User: The target is a DUF1842 domain-containing protein from Flavobacteriaceae.

Target sequence: MPNVIAVGNVKSDGTIYNTTPGVSISTMGVYSENMYKVELPCGLVLHDDYIIQLTQELVDDGDQDHYFTSIGYLFRTKKGFQVGIIKGDNGQFIKGSWSFTILDL

Starting minibinder sequence: SKEALKEIKKKAEEVLSYVEKNEFKEYSKALKELLEAVKNSPESKTPAHKELIDQVETLLEDQSEGFFQRNKRAIAQFLKNAIAYEEKAIAN

This is the structural model for those sequences.
Amino acid sequence: MPNVIAVGNVKSDGTIYNTTPGVSISTMGVYSENMYKVELPCGLVLHDDYIIQLTQELVDDGDQDHYFTSIGYLFRTKKGFQVGIIKGDNGQFIKGSWSFTILDL
Amino acid sequence: SKEALKEIKKKAEEVLSYVEKNEFKEYSKALKELLEAVKNSPESKTPAHKELIDQVETLLEDQSEGFFQRNKRAIAQFLKNAIAYEEKAIAN
């Protein structure tokens, strides 16, 4: 049974690199401003209970005001999930660089 | 057209009402009605409404009550953002 099923590094504009094939990232628009959509290849996971590990890369990329931030995900499904980087002072989403690891147990 | 935008807004408000009342079954039916309203609209092909369709389809991908309960705050915020967008579009 697979354990690590996808990894990747993501720039603030949604550009993905150093990644397992088949994962795509897009930036989201007016309804989910500054969020990212992660799409997994069809059939990569059988259930929506896979584990998502996210880490923000603290580099000068994206918004300059991200020294008090957290990173999280929403809407985990078999097709993927959505990611936000959240300013601790006002709860708003910002752009930034980040990485992911996806585990299926 | 403004008529189409008002219909989309009304449907989004109905979904939001059921989310806020924690009424999962009514939420699920209203969400499907919102999807159809946007898809059948003359506005369905604008970038904003393509994104709205995509997000509603994402929410319909898992129609379990567990997914709803786990995500209902985020669903409510998405709907509030959609209603705000339609309000601005109608005003212009």

Reply: All the structures and binding effects discussed here are predicted by computation, not measured.

User: What does K25E do to the binder?

Reply: K25E leaves predicted binding about the same. Position 25 lies in the binder's helix 2, where neither lysine nor glutamate keeps a contact with the target, which probably explains why reversing the charge matters so little. The starting sequence remains the best design so far.

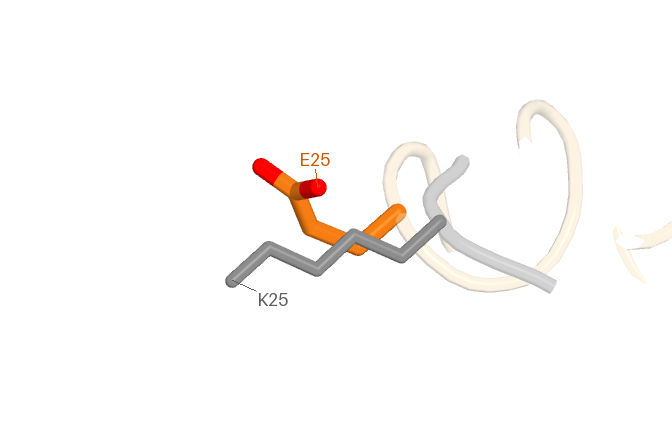
K25E is shown with the old side chain in gray and the new one in orange; target residues, blue in close-ups, are too distant to appear here. Here and below, any dashes link polar atoms that lie close in one sampled model; the text follows the consensus of the predictions, so the two can differ.

User: What about P47E+L59W+A74G?

Reply: The predicted effect is positive, and this variant becomes the best design so far. In the binder's helix 3, position 47 has no lasting target contact as proline or glutamate, while Trp59 takes over from leucine against the target's Phe75. In helix 4, Ala74 rests on the target's Leu74 and Phe75, whereas Gly74 only grazes Phe75. The binder's Glu61 also loses a hydrogen bond to the target's Thr77.

Tryptophan's broad ring may be a better partner for phenylalanine, but the edits arrive together, so none can take the credit. All three are carried forward.

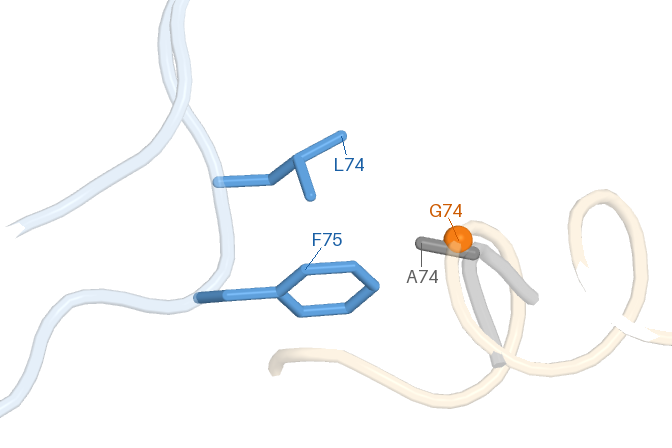
A74G is shown beside the target's Leu74 and Phe75.

User: How does K88E fare on that background?

Reply: No real change in affinity is expected from K88E. The binder's position 88, in helix 4, makes no persistent target contact with either charge, and the edit is not kept.

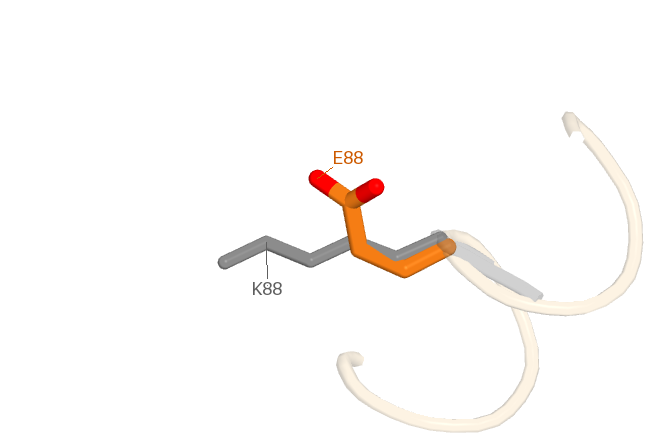
K88E is shown with no target residue near enough to draw.

User: What happens with Q55I+N71V+E86V?

Reply: This variant is predicted to destabilize the complex and is dropped. The binder's Gln55, in helix 3, hydrogen-bonds to the target's Gln82, and its Asn71, in helix 4, to the backbone of the target's Phe75. Isoleucine and valine preserve the packing against Phe75, but their side chains cannot form those bonds. Binder position 86 only brushes the target's Tyr31 either way.

Elsewhere, the binder's Glu51 and Arg70 gain hydrogen bonds to the target backbone, but its Ala48 loses a backbone hydrogen bond to Tyr31, and its Phe67 and Asn81 lose packing against Phe75 and Tyr31, respectively. Removing the two amides is a plausible cause, though neither edit is isolated.

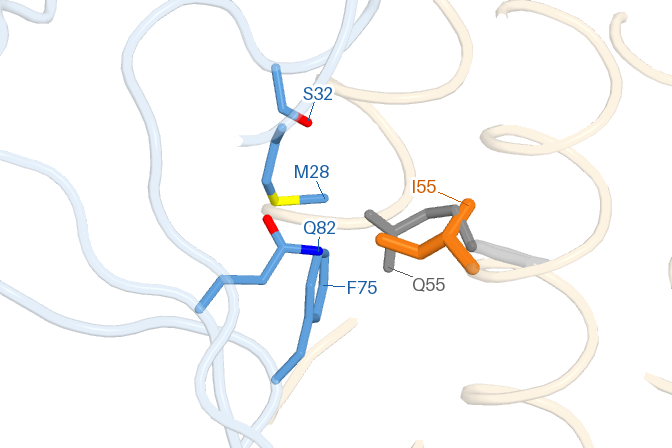
Q55I is shown among the target's Met28, Ser32, Phe75 and Gln82.

User: And E51F+N71L+A82Q?

Reply: Predicted binding is far weaker, so the best design so far stands. Before the edits, the binder's Glu51, in helix 3, hydrogen-bonds to the target backbone at Gly29 and Val30. Its Asn71 does so at the target's Phe75, and its small Ala82, in helix 4, fits against the target's Tyr31.

The variant cannot be placed reliably on the target, so its new contacts are unknown. Phenylalanine and leucine cannot supply those side-chain hydrogen bonds, and glutamine may crowd Tyr31, but their separate costs are unclear.

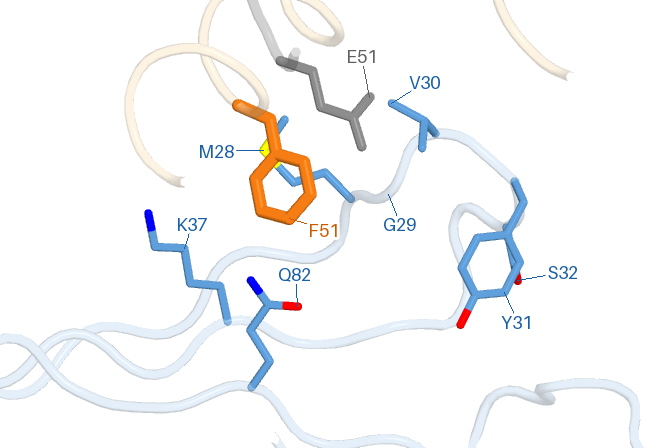
E51F is shown with nearby target residues, including Gly29, Val30 and Tyr31.

User: What is the effect of E61Q?

Reply: The predicted effect of E61Q is neutral. The binder's Glu61, in helix 3, forms a salt bridge with the target's Lys79. Glutamine gives that up, still lies against the lysine, and hydrogen-bonds to the target's Thr77. One polar interaction may offset the other, and Glu61 stays.

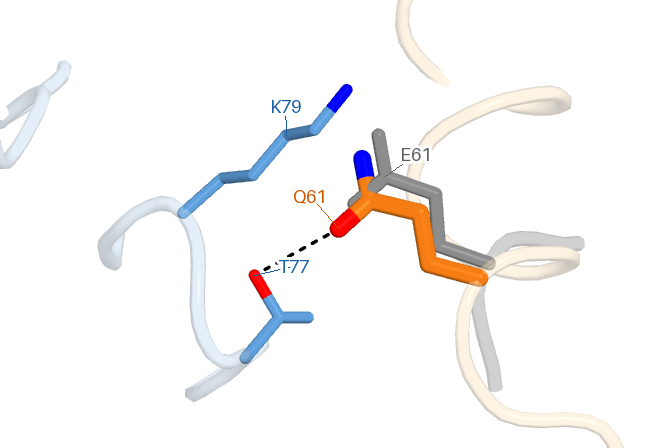
E61Q is shown next to the target's Thr77 and Lys79.

User: What about the same swap at another position, E86Q?

Reply: E86Q is expected to enhance affinity and joins the best design so far. In the binder's helix 4, Glu86 hardly meets the target's Tyr31, whereas Gln86 hydrogen-bonds to it. The gain could come from that bond or from removing a negative charge beside an aromatic ring already surrounded by binder residues.

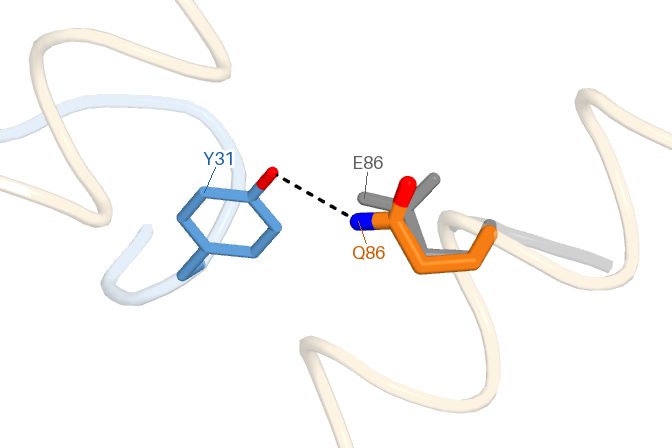
E86Q is shown with the target's Tyr31.

User: How does G74F compare?

Reply: With G74F, predicted binding is weaker. The binder's new Phe74 lies against the target's Leu74 and Phe75, where glycine makes almost no contact. Meanwhile, the binder's Glu51 gains packing against the target's Val30, and its Ala48 loses packing against the target's Tyr31. The bulky ring may shift how the helices sit, so that added local contact gives a poorer overall fit. Gly74 is retained.

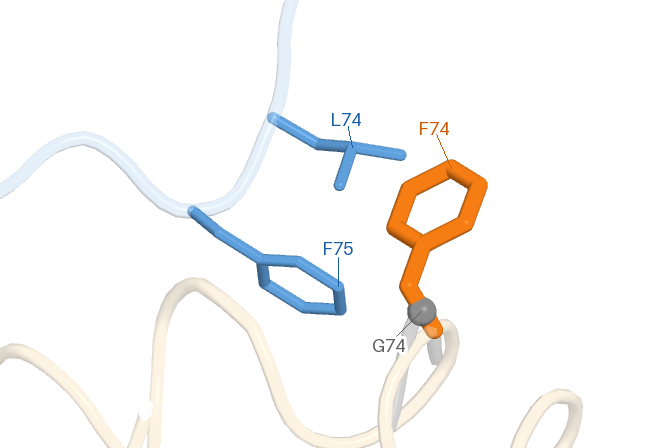
G74F is shown alongside the target's Leu74 and Phe75.

User: What comes of Q55M+T58I+E61K?

Reply: The predicted effect is negative, and none of these helix 3 edits is kept. The binder's Met55 still meets the target's Phe75 but lacks glutamine's hydrogen bond to the target's Gln82. Its Ile58, like threonine, only skims the target's Thr77. Its Lys61 loses both the salt bridge and the packing with the target's Lys79, which now carries the same charge.

Since E61Q gives up that salt bridge without a net predicted cost, the lost bond at position 55 or the charge reversal may matter more.

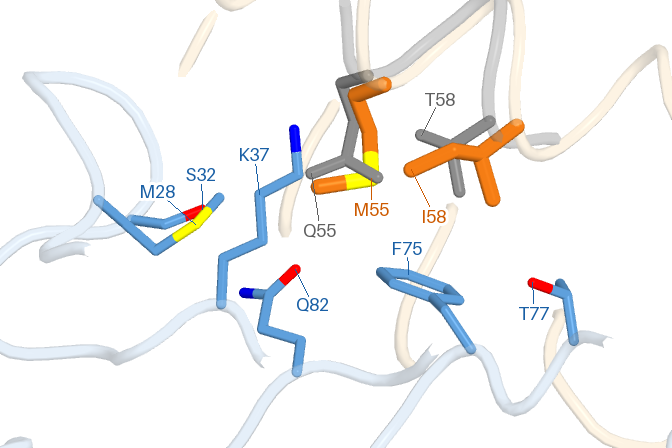
Q55M+T58I is shown with target residues including Phe75, Thr77 and Gln82.

User: And T58Q+E61W+Y85Q?

Reply: This combination is expected to reduce affinity, so it is set aside. The binder's Gln58 gains a hydrogen bond to the backbone of the target's Phe75, and its Trp61 lies along the target's Lys79 without a salt bridge. In helix 4, Gln85 touches the target's Val30 and Tyr31, as tyrosine does. The binder's Glu51 also loses its hydrogen bond to the Tyr31 backbone.

Glutamine probably covers that valine and aromatic ring less well than tyrosine, although the variant does not single out a cause.

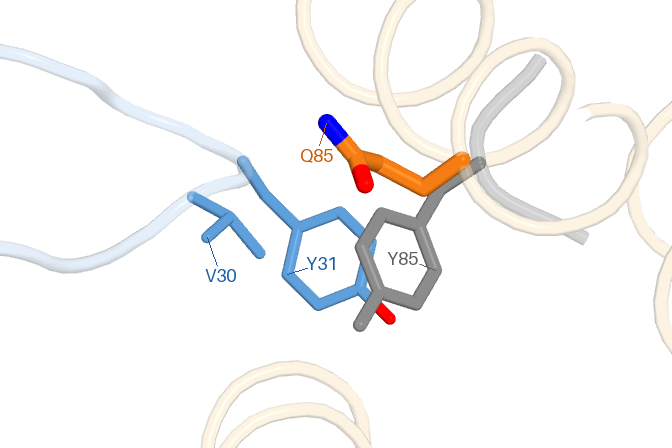
Y85Q is shown against the target's Val30 and Tyr31.

User: What does A37I do?

Reply: A37I is predicted to leave the complex about as stable as before. Neither alanine nor the larger isoleucine engages the target consistently from this site in the binder's helix 2. Ala37 stays.

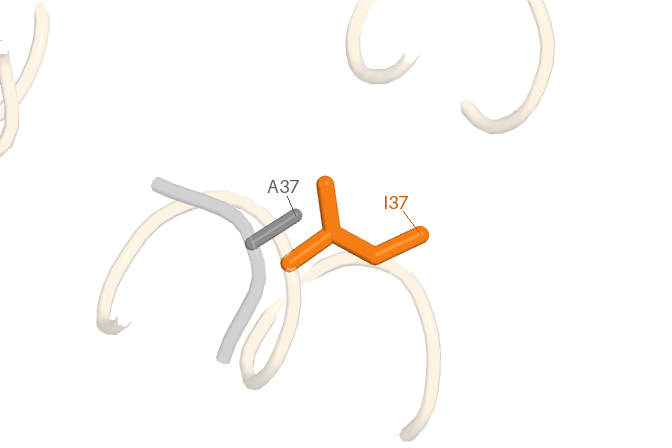
A37I is shown without target residues, as none lies close by.

User: How about A48T?

Reply: Predicted binding is essentially unchanged by A48T, and it is not adopted. In the binder's helix 3, threonine loses alanine's packing against the target's Tyr31 but preserves the backbone hydrogen bond. That bond needs no particular side chain, which may explain the tolerance.

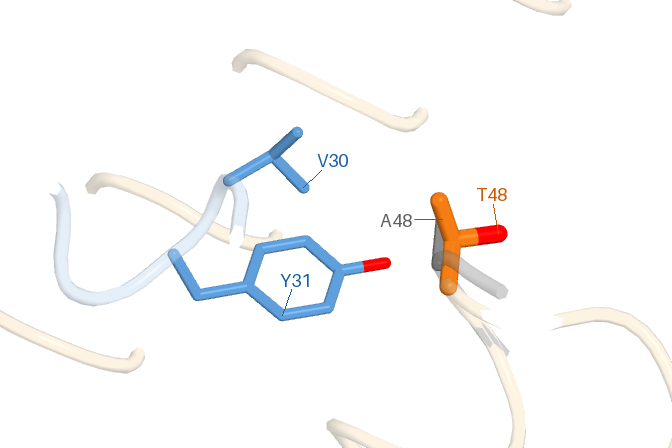
A48T is shown near the target's Val30 and Tyr31.

User: What happens with E61Y?

Reply: E61Y has a neutral predicted effect. The binder's Tyr61 rests against the target's Thr77 and Lys79, and this wider contact may make up for the missing salt bridge. Glu61 remains, although its charge again appears dispensable.

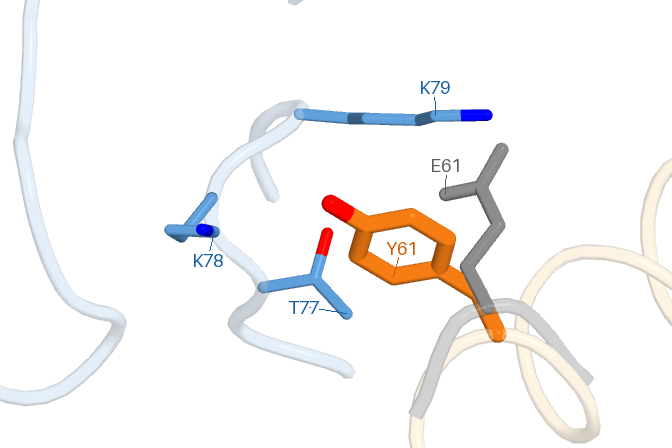
E61Y is shown with the target's Thr77, Lys78 and Lys79.

User: And Q86H?

Reply: Affinity is expected to stay about the same with Q86H, so Gln86 is kept. The binder's His86 makes only marginal contact with the target's Tyr31, losing the hydrogen bond, and its Ala48 also loses packing against that tyrosine.

These losses do not explain an unchanged result. They suggest that the predicted gain from E86Q may owe more to removing the negative charge than to adding the bond.

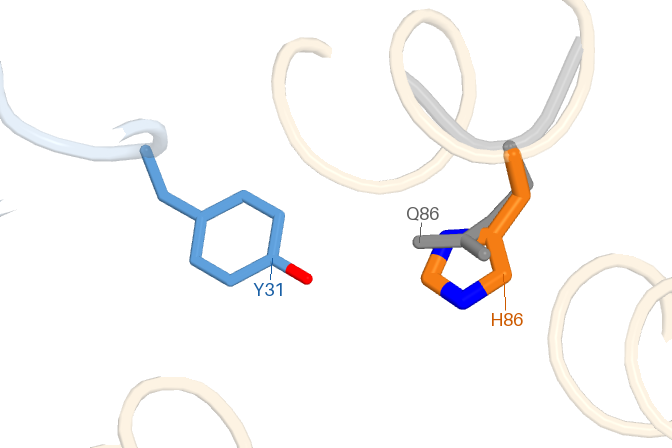
Q86H is shown beside the target's Tyr31.

User: What is the outcome of D62N?

Reply: D62N is predicted to stabilize the complex, making this variant the best design so far. The binder's Asp62, in the loop between helices 3 and 4, sits near the target's Asp48, and both are negatively charged. Asparagine is similar in size but neutral, and it settles against the target's Thr77. Relief of repulsion, perhaps helped by the new contact, is the likely reason, even though the binder's Glu61 loses its packing against the target's Lys79.

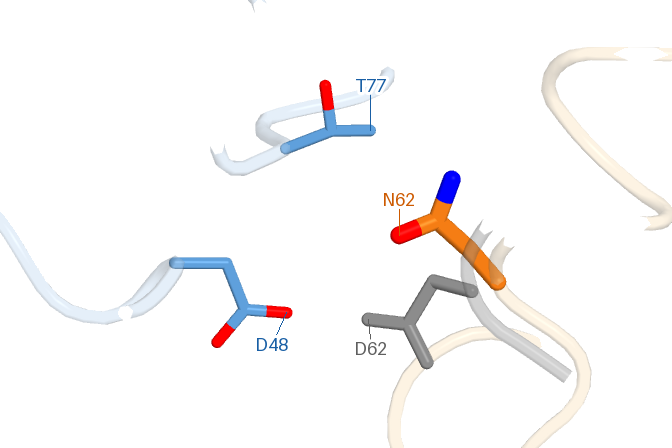
D62N is shown with the target's Asp48 and Thr77.

User: How does I75M fare?

Reply: I75M makes little difference to predicted binding. Isoleucine and methionine at the binder's position 75, in helix 4, both lean on the target's Phe75, so either hydrophobic side chain seems to serve. Ile75 stays in the binder.

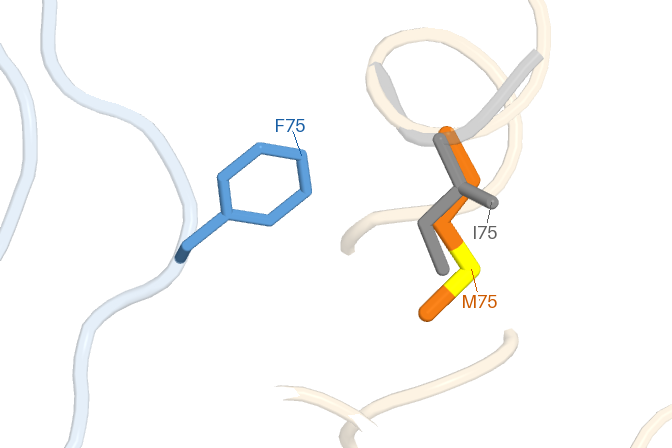
I75M is shown next to the target's Phe75.

User: What about E7K?

Reply: The predicted effect of E7K is negligible, and it is not carried forward. Position 7, in the binder's helix 1, has no sustained contact with the target before or after the charge reversal.

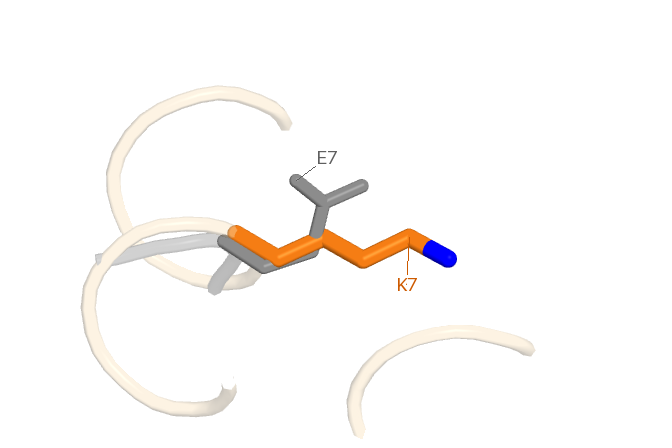
E7K is shown with no target residue in range.

User: What does L52Y+Q55Y+R70E do?

Reply: This variant is expected to reduce affinity greatly and is discarded. In the binder's helix 3, Tyr52 contacts the target's Tyr31, as leucine does. Tyr55 keeps glutamine's interactions with the target's Phe75 and Gln82, adds packing against its Met28 and Gln82, and hydrogen-bonds to its Ser32. In helix 4, Glu70 forms a salt bridge with the target's Arg76, where Arg70 brings a like charge. The binder's Asp54 also gains a salt bridge to the target's Lys37.

Against these gains, the target's Tyr31 loses its backbone hydrogen bond with the binder's Ala48 and its packing with the binder's Asn81. The two larger side chains may disturb the fit around Tyr31, but the contacts alone do not explain so large a drop.

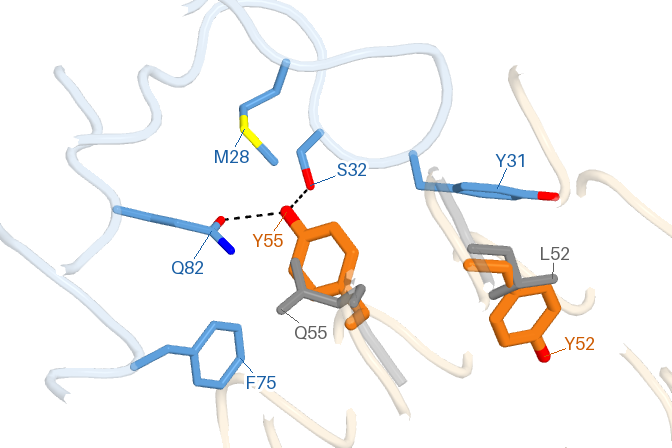
L52Y+Q55Y is shown among the target's Met28, Tyr31, Ser32, Phe75 and Gln82.

User: Which design is best overall?

Reply: It carries P47E+L59W+D62N+A74G+E86Q, and its predicted binding is far stronger than that of the starting design, with a confidently modelled interface.

Final sequence: SKEALKEIKKKAEEVLSYVEKNEFKEYSKALKELLEAVKNSPESKTEAHKELIDQVETWLENQSEGFFQRNKRGIAQFLKNAIAYQEKAIAN

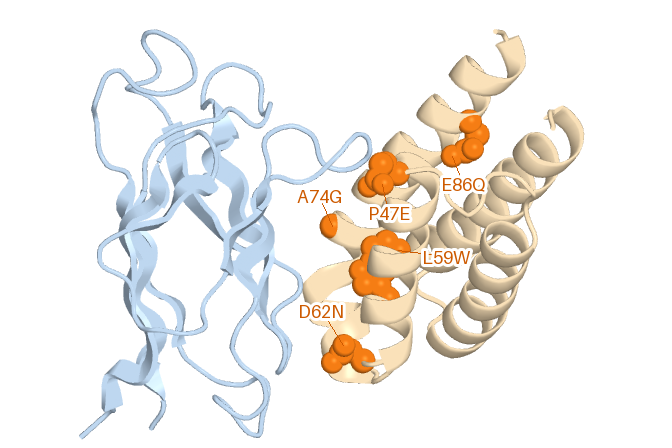
The final complex is shown with the target in pale blue, the binder in pale orange and the side chains changed by P47E+L59W+D62N+A74G+E86Q as orange spheres.

User: What does this target want from a binder?

Reply: The predictions favor a close fit of helices 3 and 4 around two target aromatics, Tyr31 and Phe75. The binder surrounds Tyr31 with small Ala48 and Ala82, hydrophobic Leu52, and aromatic Phe78 and Tyr85. It covers Phe75 with Trp59, Phe67 and either isoleucine or methionine at position 75. Several of these roles rest on modelled contacts alone.

Polar binder side chains complete the fit: Glu51, Asn71 and Asn81 hydrogen-bond to the target backbone, and Gln55 to the target's Gln82. The clearest predicted gains from single edits come from replacing acids with neutral amides at binder positions 62 and 86. Position 61 accepts glutamate, glutamine or tyrosine, and single edits away from the interface change little.

The predictions argue against negative charge at binder positions 62 and 86 and a bulky ring at 74. More tentatively, because the evidence comes from combined edits, they disfavor hydrophobic replacements for the binder's Glu51, Gln55 and Asn71, larger residues at 52 and 82, and loss of the ring at 85. Extra contacts are not expected to help reliably when they come at the expense of the fit around the target's Tyr31.